Student: The target is YxiS, from Bacillales, possibly just one domain of it. The site mixes oily and aromatic side chains with acidic and basic ones. How can a binder cover the oily parts without stranding charges away from water?

The target sequence is: MEYESREDFIIKKYQQDEETMVRVFVQWCVNHKIDPLALYTAAYPSQAENQLLKTAMEETEAFEYDIGGDVLLEVLQSFGNDDLAFEVANAMEKLPREE

The starting design, a 70-residue minibinder, is: SPEGRRQRRIRSLEFLLKLARQARRNHQEVEAVLEASGDDVGAELAFARRKIADFERRIRFYEREIAALQ

This is the structural model for those sequences.
Amino acid sequence: MEYESREDFIIKKYQQDEETMVRVFVQWCVNHKIDPLALYTAAYPSQAENQLLKTAMEETEAFEYDIGGDVLLEVLQSFGNDDLAFEVANAMEKLPREE
Amino acid sequence: SPEGRRQRRIRSLEFLLKLARQARRNHQEVEAVLEASGDDVGAELAFARRKIADFERRIRFYEREIAALQ
Repeated sequence: MEYESREDFIIKKYQQDEETMVRVFVQWCVNHKIDPLALYTAAYPSQAENQLLKTAMEETEAFEYDIGGDVLLEVLQSFGNDDLAFEVANAMEKLPREE
Repeated sequence: SPEGRRQRRIRSLEFLLKLARQARRNHQEVEAVLEASGDDVGAELAFARRKIADFERRIRFYEREIAALQ
């Protein structure tokens, strides 16, 4: 068993939170035939490549779960991802009306 | 079918509920580690507690939505 500092433990937990957010985000994107990388890059243009995003894109099948756009925006805002929420809201405006 | 659509919605809400419960647990574990610390961590502790409250609110929402569909 390796010792883990308090800071490393907390960082790990927040990384698990990021994984959760990314899974929901990618599911919504795939369901609507939107490239998650395009939106993520638009929101965070100076960030390095995100491996959680790549993994989620490889593992997510369309319509595995139905994610509402409103639910996704709430999730993104809960995780403090306002820039990504803005890009999602813009992409939602371009979708055909659902109903 | 209407029953098929209802079951898919329940499954999707259960997925979101599972994720919200995991996020709450993550922040509860962070809270516990910070509380055990002898350090001045008031801001970090307040953040963890706010996140716990946020996810508890989401959990209650998903639970109510599932109950309404059953």

Tutor: Each edit probes that balance. All structures and outcomes here are computed predictions, not measurements. Edited residues belong to the binder, and the partners they touch belong to the target. Each variant is built on, and compared with, the best design so far.

Student: In the binder's first helix, Leu19 rests against target Thr20. What does Leu19 to Lys do?

Tutor: It is predicted to destabilize the complex severely, and no reliable pose emerges. Lysine may bring an unwelcome positive charge near target Arg23.

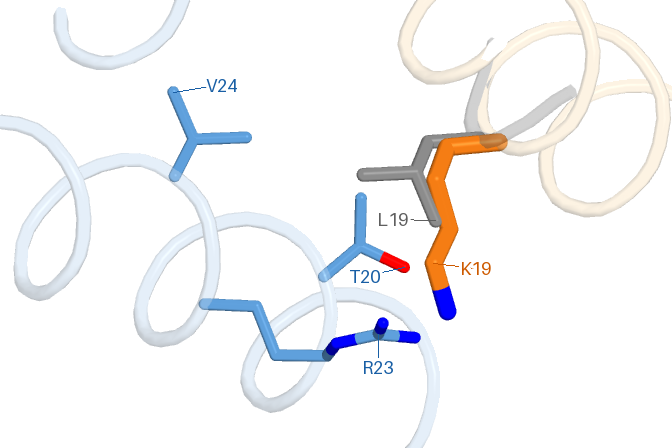
Leu19 to Lys, overlaid on the earlier pose near target Thr20, Arg23 and Val24, with the old side chain gray, the new one orange and target residues blue. Only one of the repeated predictions is pictured each time, with dashes for its possible hydrogen bonds; the text goes by what most predictions agree on, which may be fewer bonds.

Student: Leu16 packs against Val24, Ile67 and Val71, and Phe55, in the second helix, against Phe79. What about Leu16 to Phe with Phe55 to Tyr?

Tutor: The pair is predicted to bind far worse, with no dependable placement. Added bulk or the new hydroxyl could disturb oily packing, but neither edit is isolated.

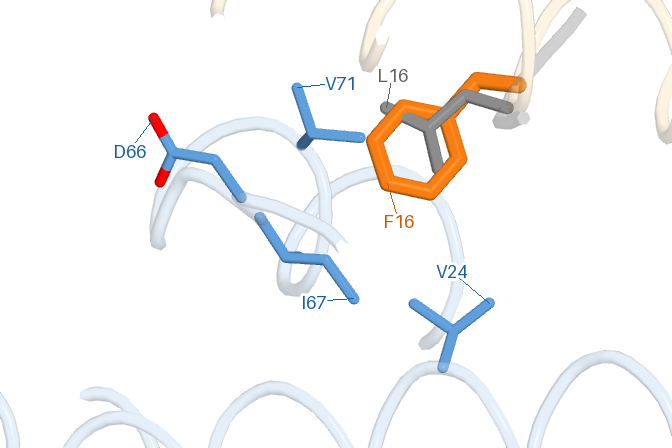
Leu16 to Phe, with target Val24, Ile67 and Val71.

Student: Ala23 grazes Asp17, and Tyr62 grazes Val71 and Val75. And Ala23 to Lys with Tyr62 to Pro?

Tutor: The modelled interface deteriorates sharply, leaving the pose uncertain. Proline might distort the second helix, or lysine might not fit where alanine sat.

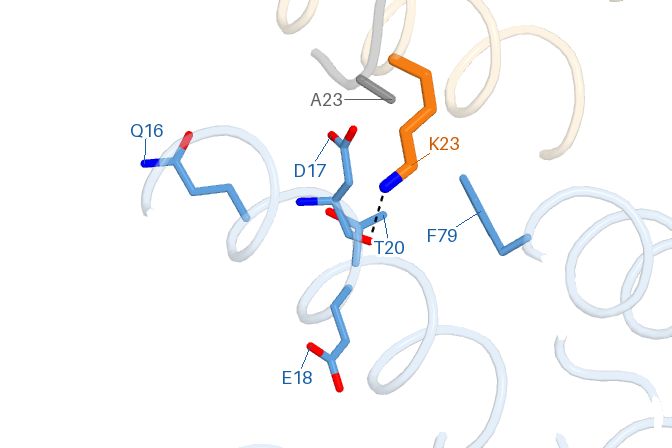
Ala23 to Lys, with target Asp17, Thr20 and Phe79.

Student: Take Leu16 to Tyr, on its oily patch, with His27 to Lys. The histidine lies against Tyr14 and Asp17, hydrogen-bonding to the latter.

Tutor: These are predicted to impair binding greatly. Without a trustworthy pose, I can only suggest crowding at position 16 or loss of the histidine's fit.

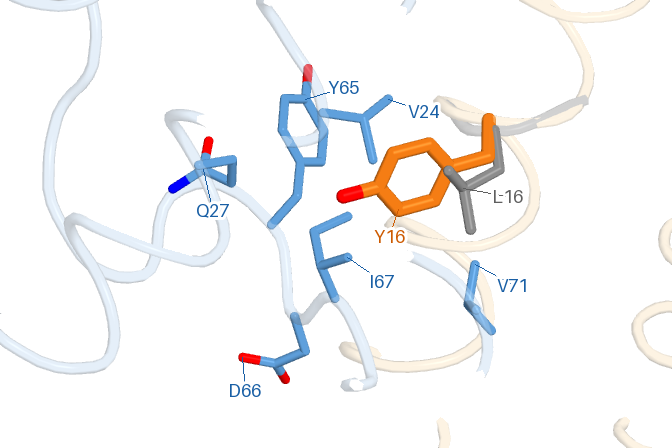
Leu16 to Tyr, overlaid on the earlier pose near target Val24, Ile67 and Val71.

Student: How about Leu19 to Glu, beside Thr20, with Phe47 to Leu, where the ring meets Tyr14?

Tutor: Predicted binding is essentially unchanged. Glu19 only brushes Thr20, while Leu47 still packs against Tyr14. Position 19 can evidently accept a charge, and nearby target Arg23 may favor a negative one, though no salt bridge appears.

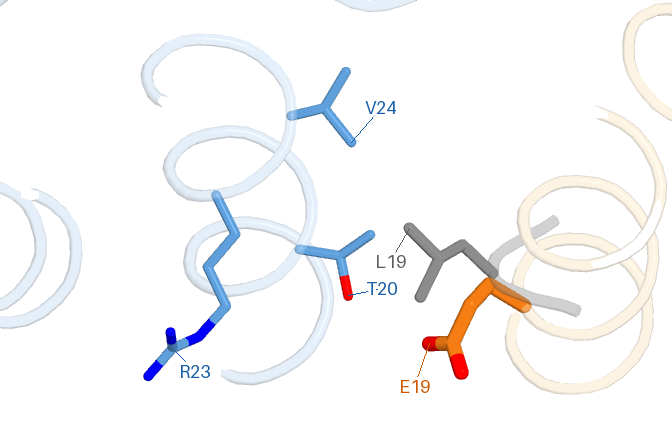
Leu19 to Glu, with target Thr20, Arg23 and Val24.

Student: What if Leu16 to Ser accompanies Phe55 to Met, altering the contacts with the oily patch and Phe79?

Tutor: That variant is predicted to bind worse. Ser16 hardly reaches Ile67 and Val71, and Met55 finds no steady partner. Lost hydrophobic packing at either position could be responsible.

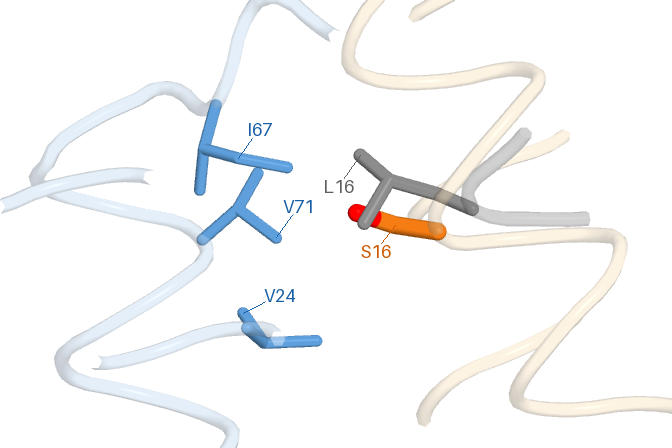
Leu16 to Ser, with target Val24, Ile67 and Val71.

Student: Phe15 covers Arg23, Tyr65 and Ile67. Asn26 leans on Lys13 and hydrogen-bonds to Gln16 and Asp17. What follows from Phe15 to Val with Asn26 to Asp?

Tutor: The modelled interface holds about level. Val15 merely skims Val71. Asp26 forms a salt bridge with Lys13 but sits near the like-charged Asp17, while binder Tyr62 gains a hydrogen bond to Glu74. Gains and losses may cancel.

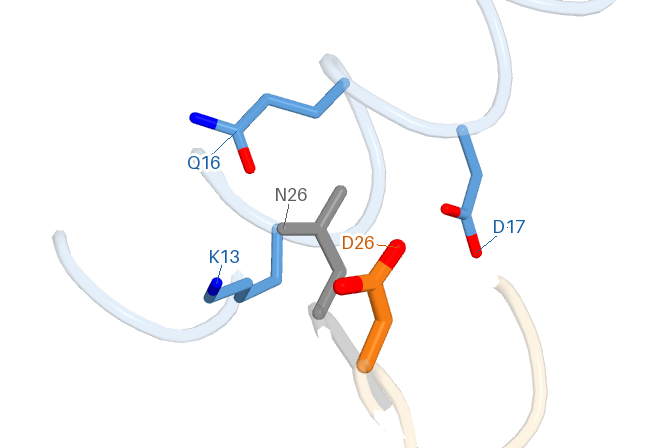
Asn26 to Asp, with target Lys13, Gln16 and Asp17.

Student: Suppose Leu16 to Phe, on the same patch, is paired with Lys51 to Met. The lysine hydrogen-bonds to the backbone of Ser78.

Tutor: This is predicted to destabilize the complex. Phe16 keeps leucine's partners, and Met51 trades the hydrogen bond for packing against Phe79. Binder Phe15 loses Arg23. A ring can thus be accommodated at 16, and the contacts do not settle which edit costs more.

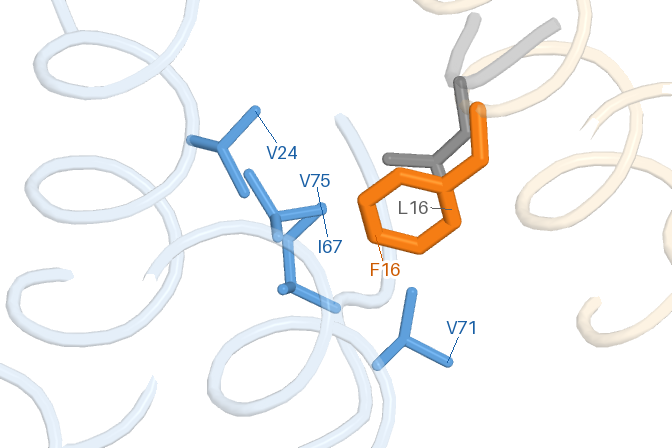
Leu16 to Phe, with target Val24, Ile67, Val71 and Val75.

Student: Arg58, in the second helix, packs against Glu74 and forms a salt bridge with it. What about Arg58 to Tyr?

Tutor: The modelled interface improves greatly, making this the best design so far. Tyr58 lies against Ser78. On the binder's first helix, Phe15 gains Val24 and Val71 and Leu16 gains Glu74, while Ser12 releases Asp66 and Phe15 leaves Arg23. The ring seems to let the binder settle better over the oily patch, which may outweigh a salt bridge competing with water.

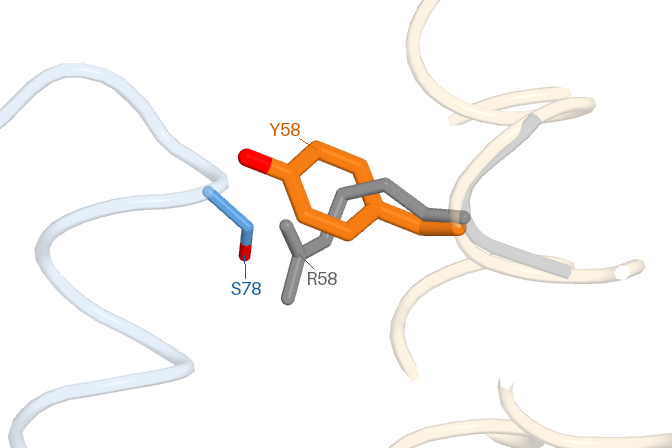
Arg58 to Tyr beside target Ser78, with the old binder overlaid on the new pose.

Student: Leu19 now touches Thr20, Val75 and Phe79, while His27 meets Tyr14 and hydrogen-bonds to Asp17. How does Leu19 to Asp with His27 to Phe fare?

Tutor: It is predicted to bind much worse, and no convincing pose forms. Aspartate, shorter than glutamate, may trap its charge among oily neighbors, and phenylalanine cannot make histidine's hydrogen bond. Either could matter.

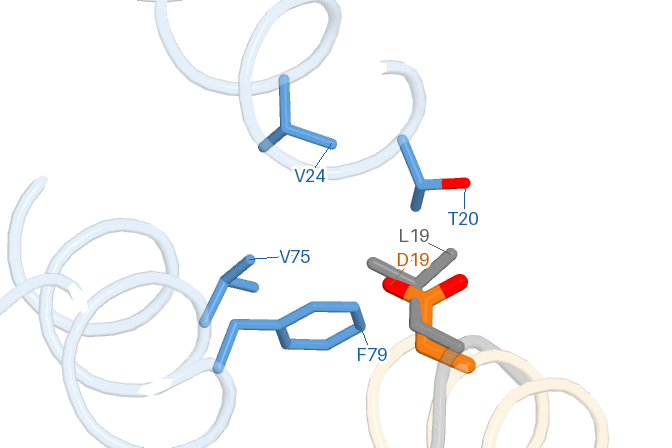
Leu19 to Asp, overlaid on the earlier pose near target Thr20, Val75 and Phe79.

Student: Neither Arg8, early in the first helix, nor Lys51 has a steady partner in this design. What of Arg8 to Tyr with Lys51 to Gly?

Tutor: Together they are predicted to stabilize the complex, and both carry forward. Tyr8 packs against Asp70 and hydrogen-bonds to it, Gly51 makes no lasting contact, and binder Asn26 gains packing with Asp17. The tyrosine plausibly extends the interface, though its contribution is not isolated.

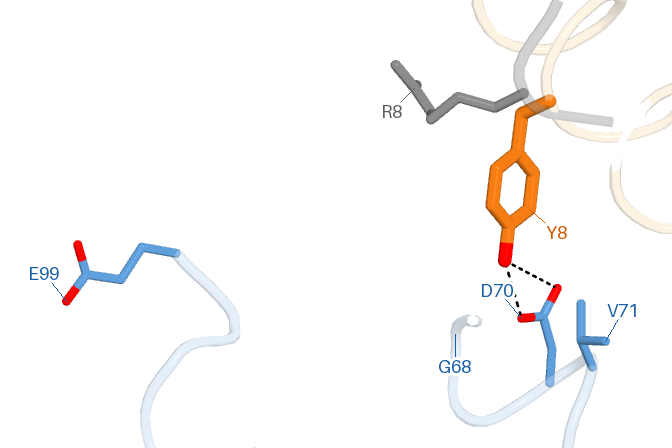
Arg8 to Tyr, with target Gly68, Asp70 and Val71.

Student: Leu16 now contacts Val71, Glu74 and Val75, and Leu19 still has Thr20, Val75 and Phe79. And Leu16 to His with Leu19 to Val?

Tutor: Predicted binding stays about the same, so neither is kept. The pose shifts: His16 meets Val24 and Ile67 and hydrogen-bonds to Asp66, while Val19 touches Thr20, Val24 and Phe79. The binder apparently compensates by sliding.

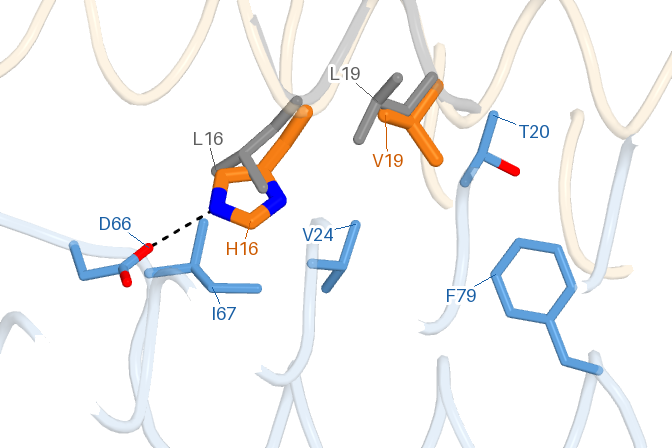
Leu16 to His and Leu19 to Val near target Thr20, Val24, Asp66 and Ile67, with the old binder overlaid on the new pose.

Student: Consider Phe15 to Leu, where the ring covers Ile67 and Val71, with Leu16 to Lys, beside Val71, Glu74 and Val75.

Tutor: The modelled interface deteriorates markedly. Leu15 retains only Ile67. Lys16 stays against Val71 and makes a salt bridge to Glu74, but loses Val75. The ion pair probably cannot repay the reduced hydrophobic cover.

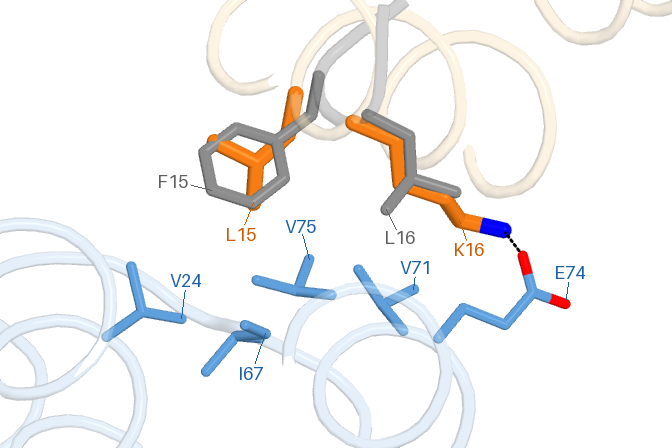
Phe15 to Leu and Leu16 to Lys, with target Ile67, Val71, Glu74 and Val75.

Student: What about Leu19 to Tyr alone, among Thr20, Val75 and Phe79?

Tutor: It is predicted to impair binding heavily. Tyr19 keeps Thr20 but loses Val75 and Phe79, suggesting that the rigid ring cannot fit where leucine does.

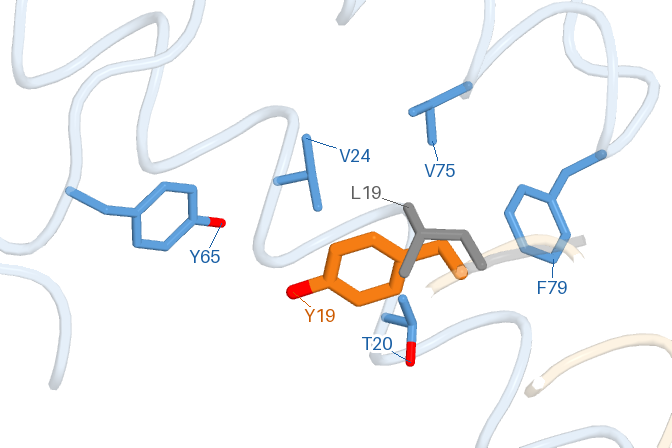
Leu19 to Tyr, with target Thr20, Val75 and Phe79.

Student: Pro2, at the start of the first helix, has no steady partner, and Ala23 now touches Phe79. What do Pro2 to Ala and Ala23 to Pro give?

Tutor: This variant is predicted to bind better and becomes the best design so far. Ala2 remains free, while Pro23 packs against Asp17 and Phe79. Binder Gln22 gains hydrogen bonds to Asp17 and the Gln16 backbone, and binder Asn26 to the Lys13 backbone, though Leu19 loses Phe79. Proline often disrupts helices, but here it may adjust the helix favorably. The edits' separate effects are unknown.

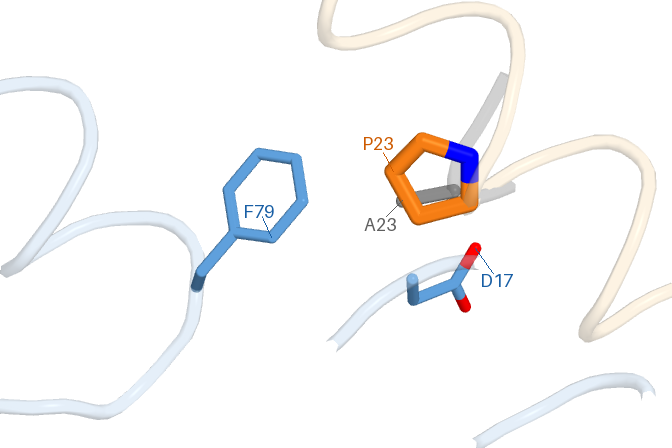
Ala23 to Pro, with target Asp17 and Phe79.

Student: Leu34, late in the first helix, packs against Ile10, and Ala48, in the second, brushes Tyr14. And Leu34 to Glu with Ala48 to Pro?

Tutor: They are predicted to destabilize the complex strongly. The binder adopts a different pose, with Pro48 against Ser78 and Phe79 and Glu34 lacking a steady partner. Losing an oily contact or bending the second helix could explain it.

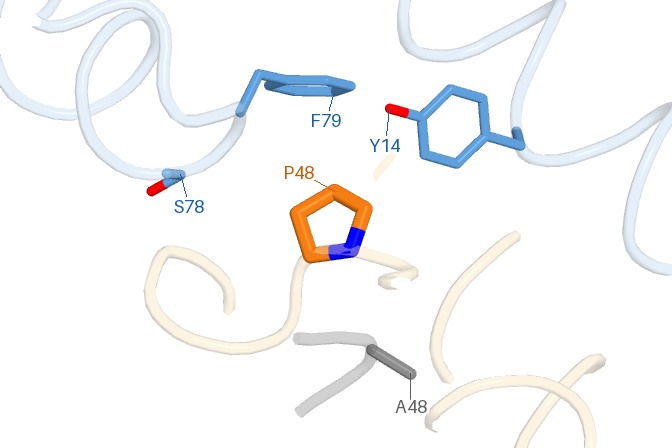
Ala48 to Pro near target Tyr14, Ser78 and Phe79, with the old binder overlaid on the new pose.

Student: His27 now just packs against Tyr14. What does His27 to Leu do?

Tutor: It is predicted to impair binding. Leu27 still touches Tyr14, but binder Asn26 loses its hydrogen bond to the Lys13 backbone. Histidine's small, polar ring may help position its neighbor.

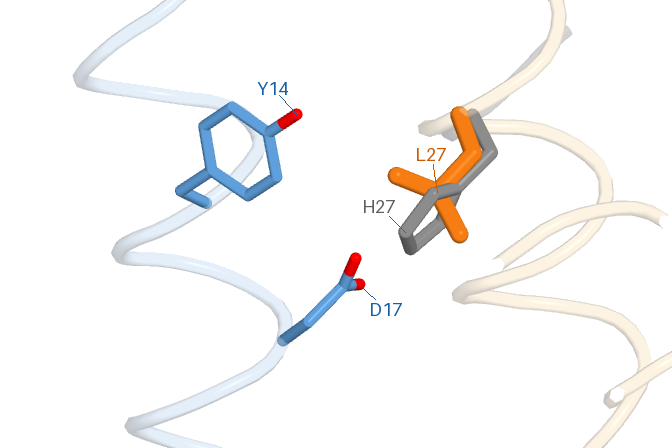
His27 to Leu, with target Tyr14 and Asp17.

Student: Which design is best overall?

Tutor: The one combining Pro2 to Ala, Arg8 to Tyr, Ala23 to Pro, Lys51 to Gly and Arg58 to Tyr. It is predicted to bind far better than the start, with a confidently modelled interface.

Its sequence is: SAEGRRQYRIRSLEFLLKLARQPRRNHQEVEAVLEASGDDVGAELAFARRGIADFERYIRFYEREIAALQ

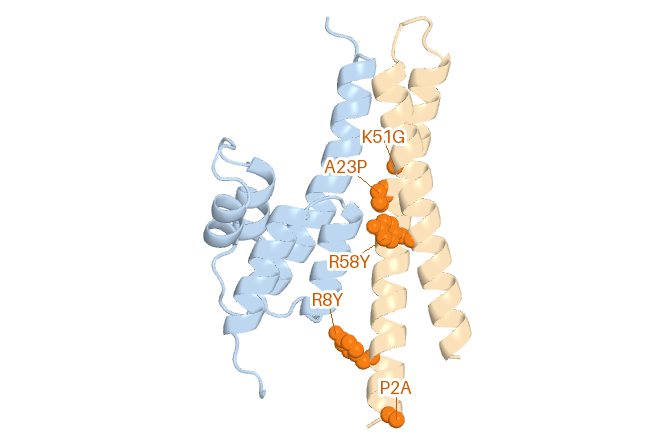
The final complex, with the target pale blue, the binder pale orange and side chains that differ from the start as orange spheres.

Student: So what does this target want from a binder?

Tutor: The predictions favor hydrophobic cover over target Val24, Ile67, Val71 and Val75, supplied by binder Phe15, Leu16 and Leu19. They favor aromatic rings near target Ser78 and Phe79, at binder positions 55 and 58, with Tyr58 the clearest single gain. Compact Pro23 also meets Phe79, and Tyr8 reaches target Asp70.

Around target Lys13, Gln16 and Asp17, the favored design uses neutral hydrogen-bonding side chains, binder Gln22 and Asn26, with His27 against target Tyr14. Binder Val30, Val33 and Leu34 cover target Phe9 and Ile10, while binder Glu29 and Asp39 pair with target Lys13 and Arg6.

The predictions argue against lysine or tyrosine at binder position 19 and leucine at 27. Less certainly, because those edits came in pairs, they discourage proline in the second helix and giving up oily packing for a salt bridge.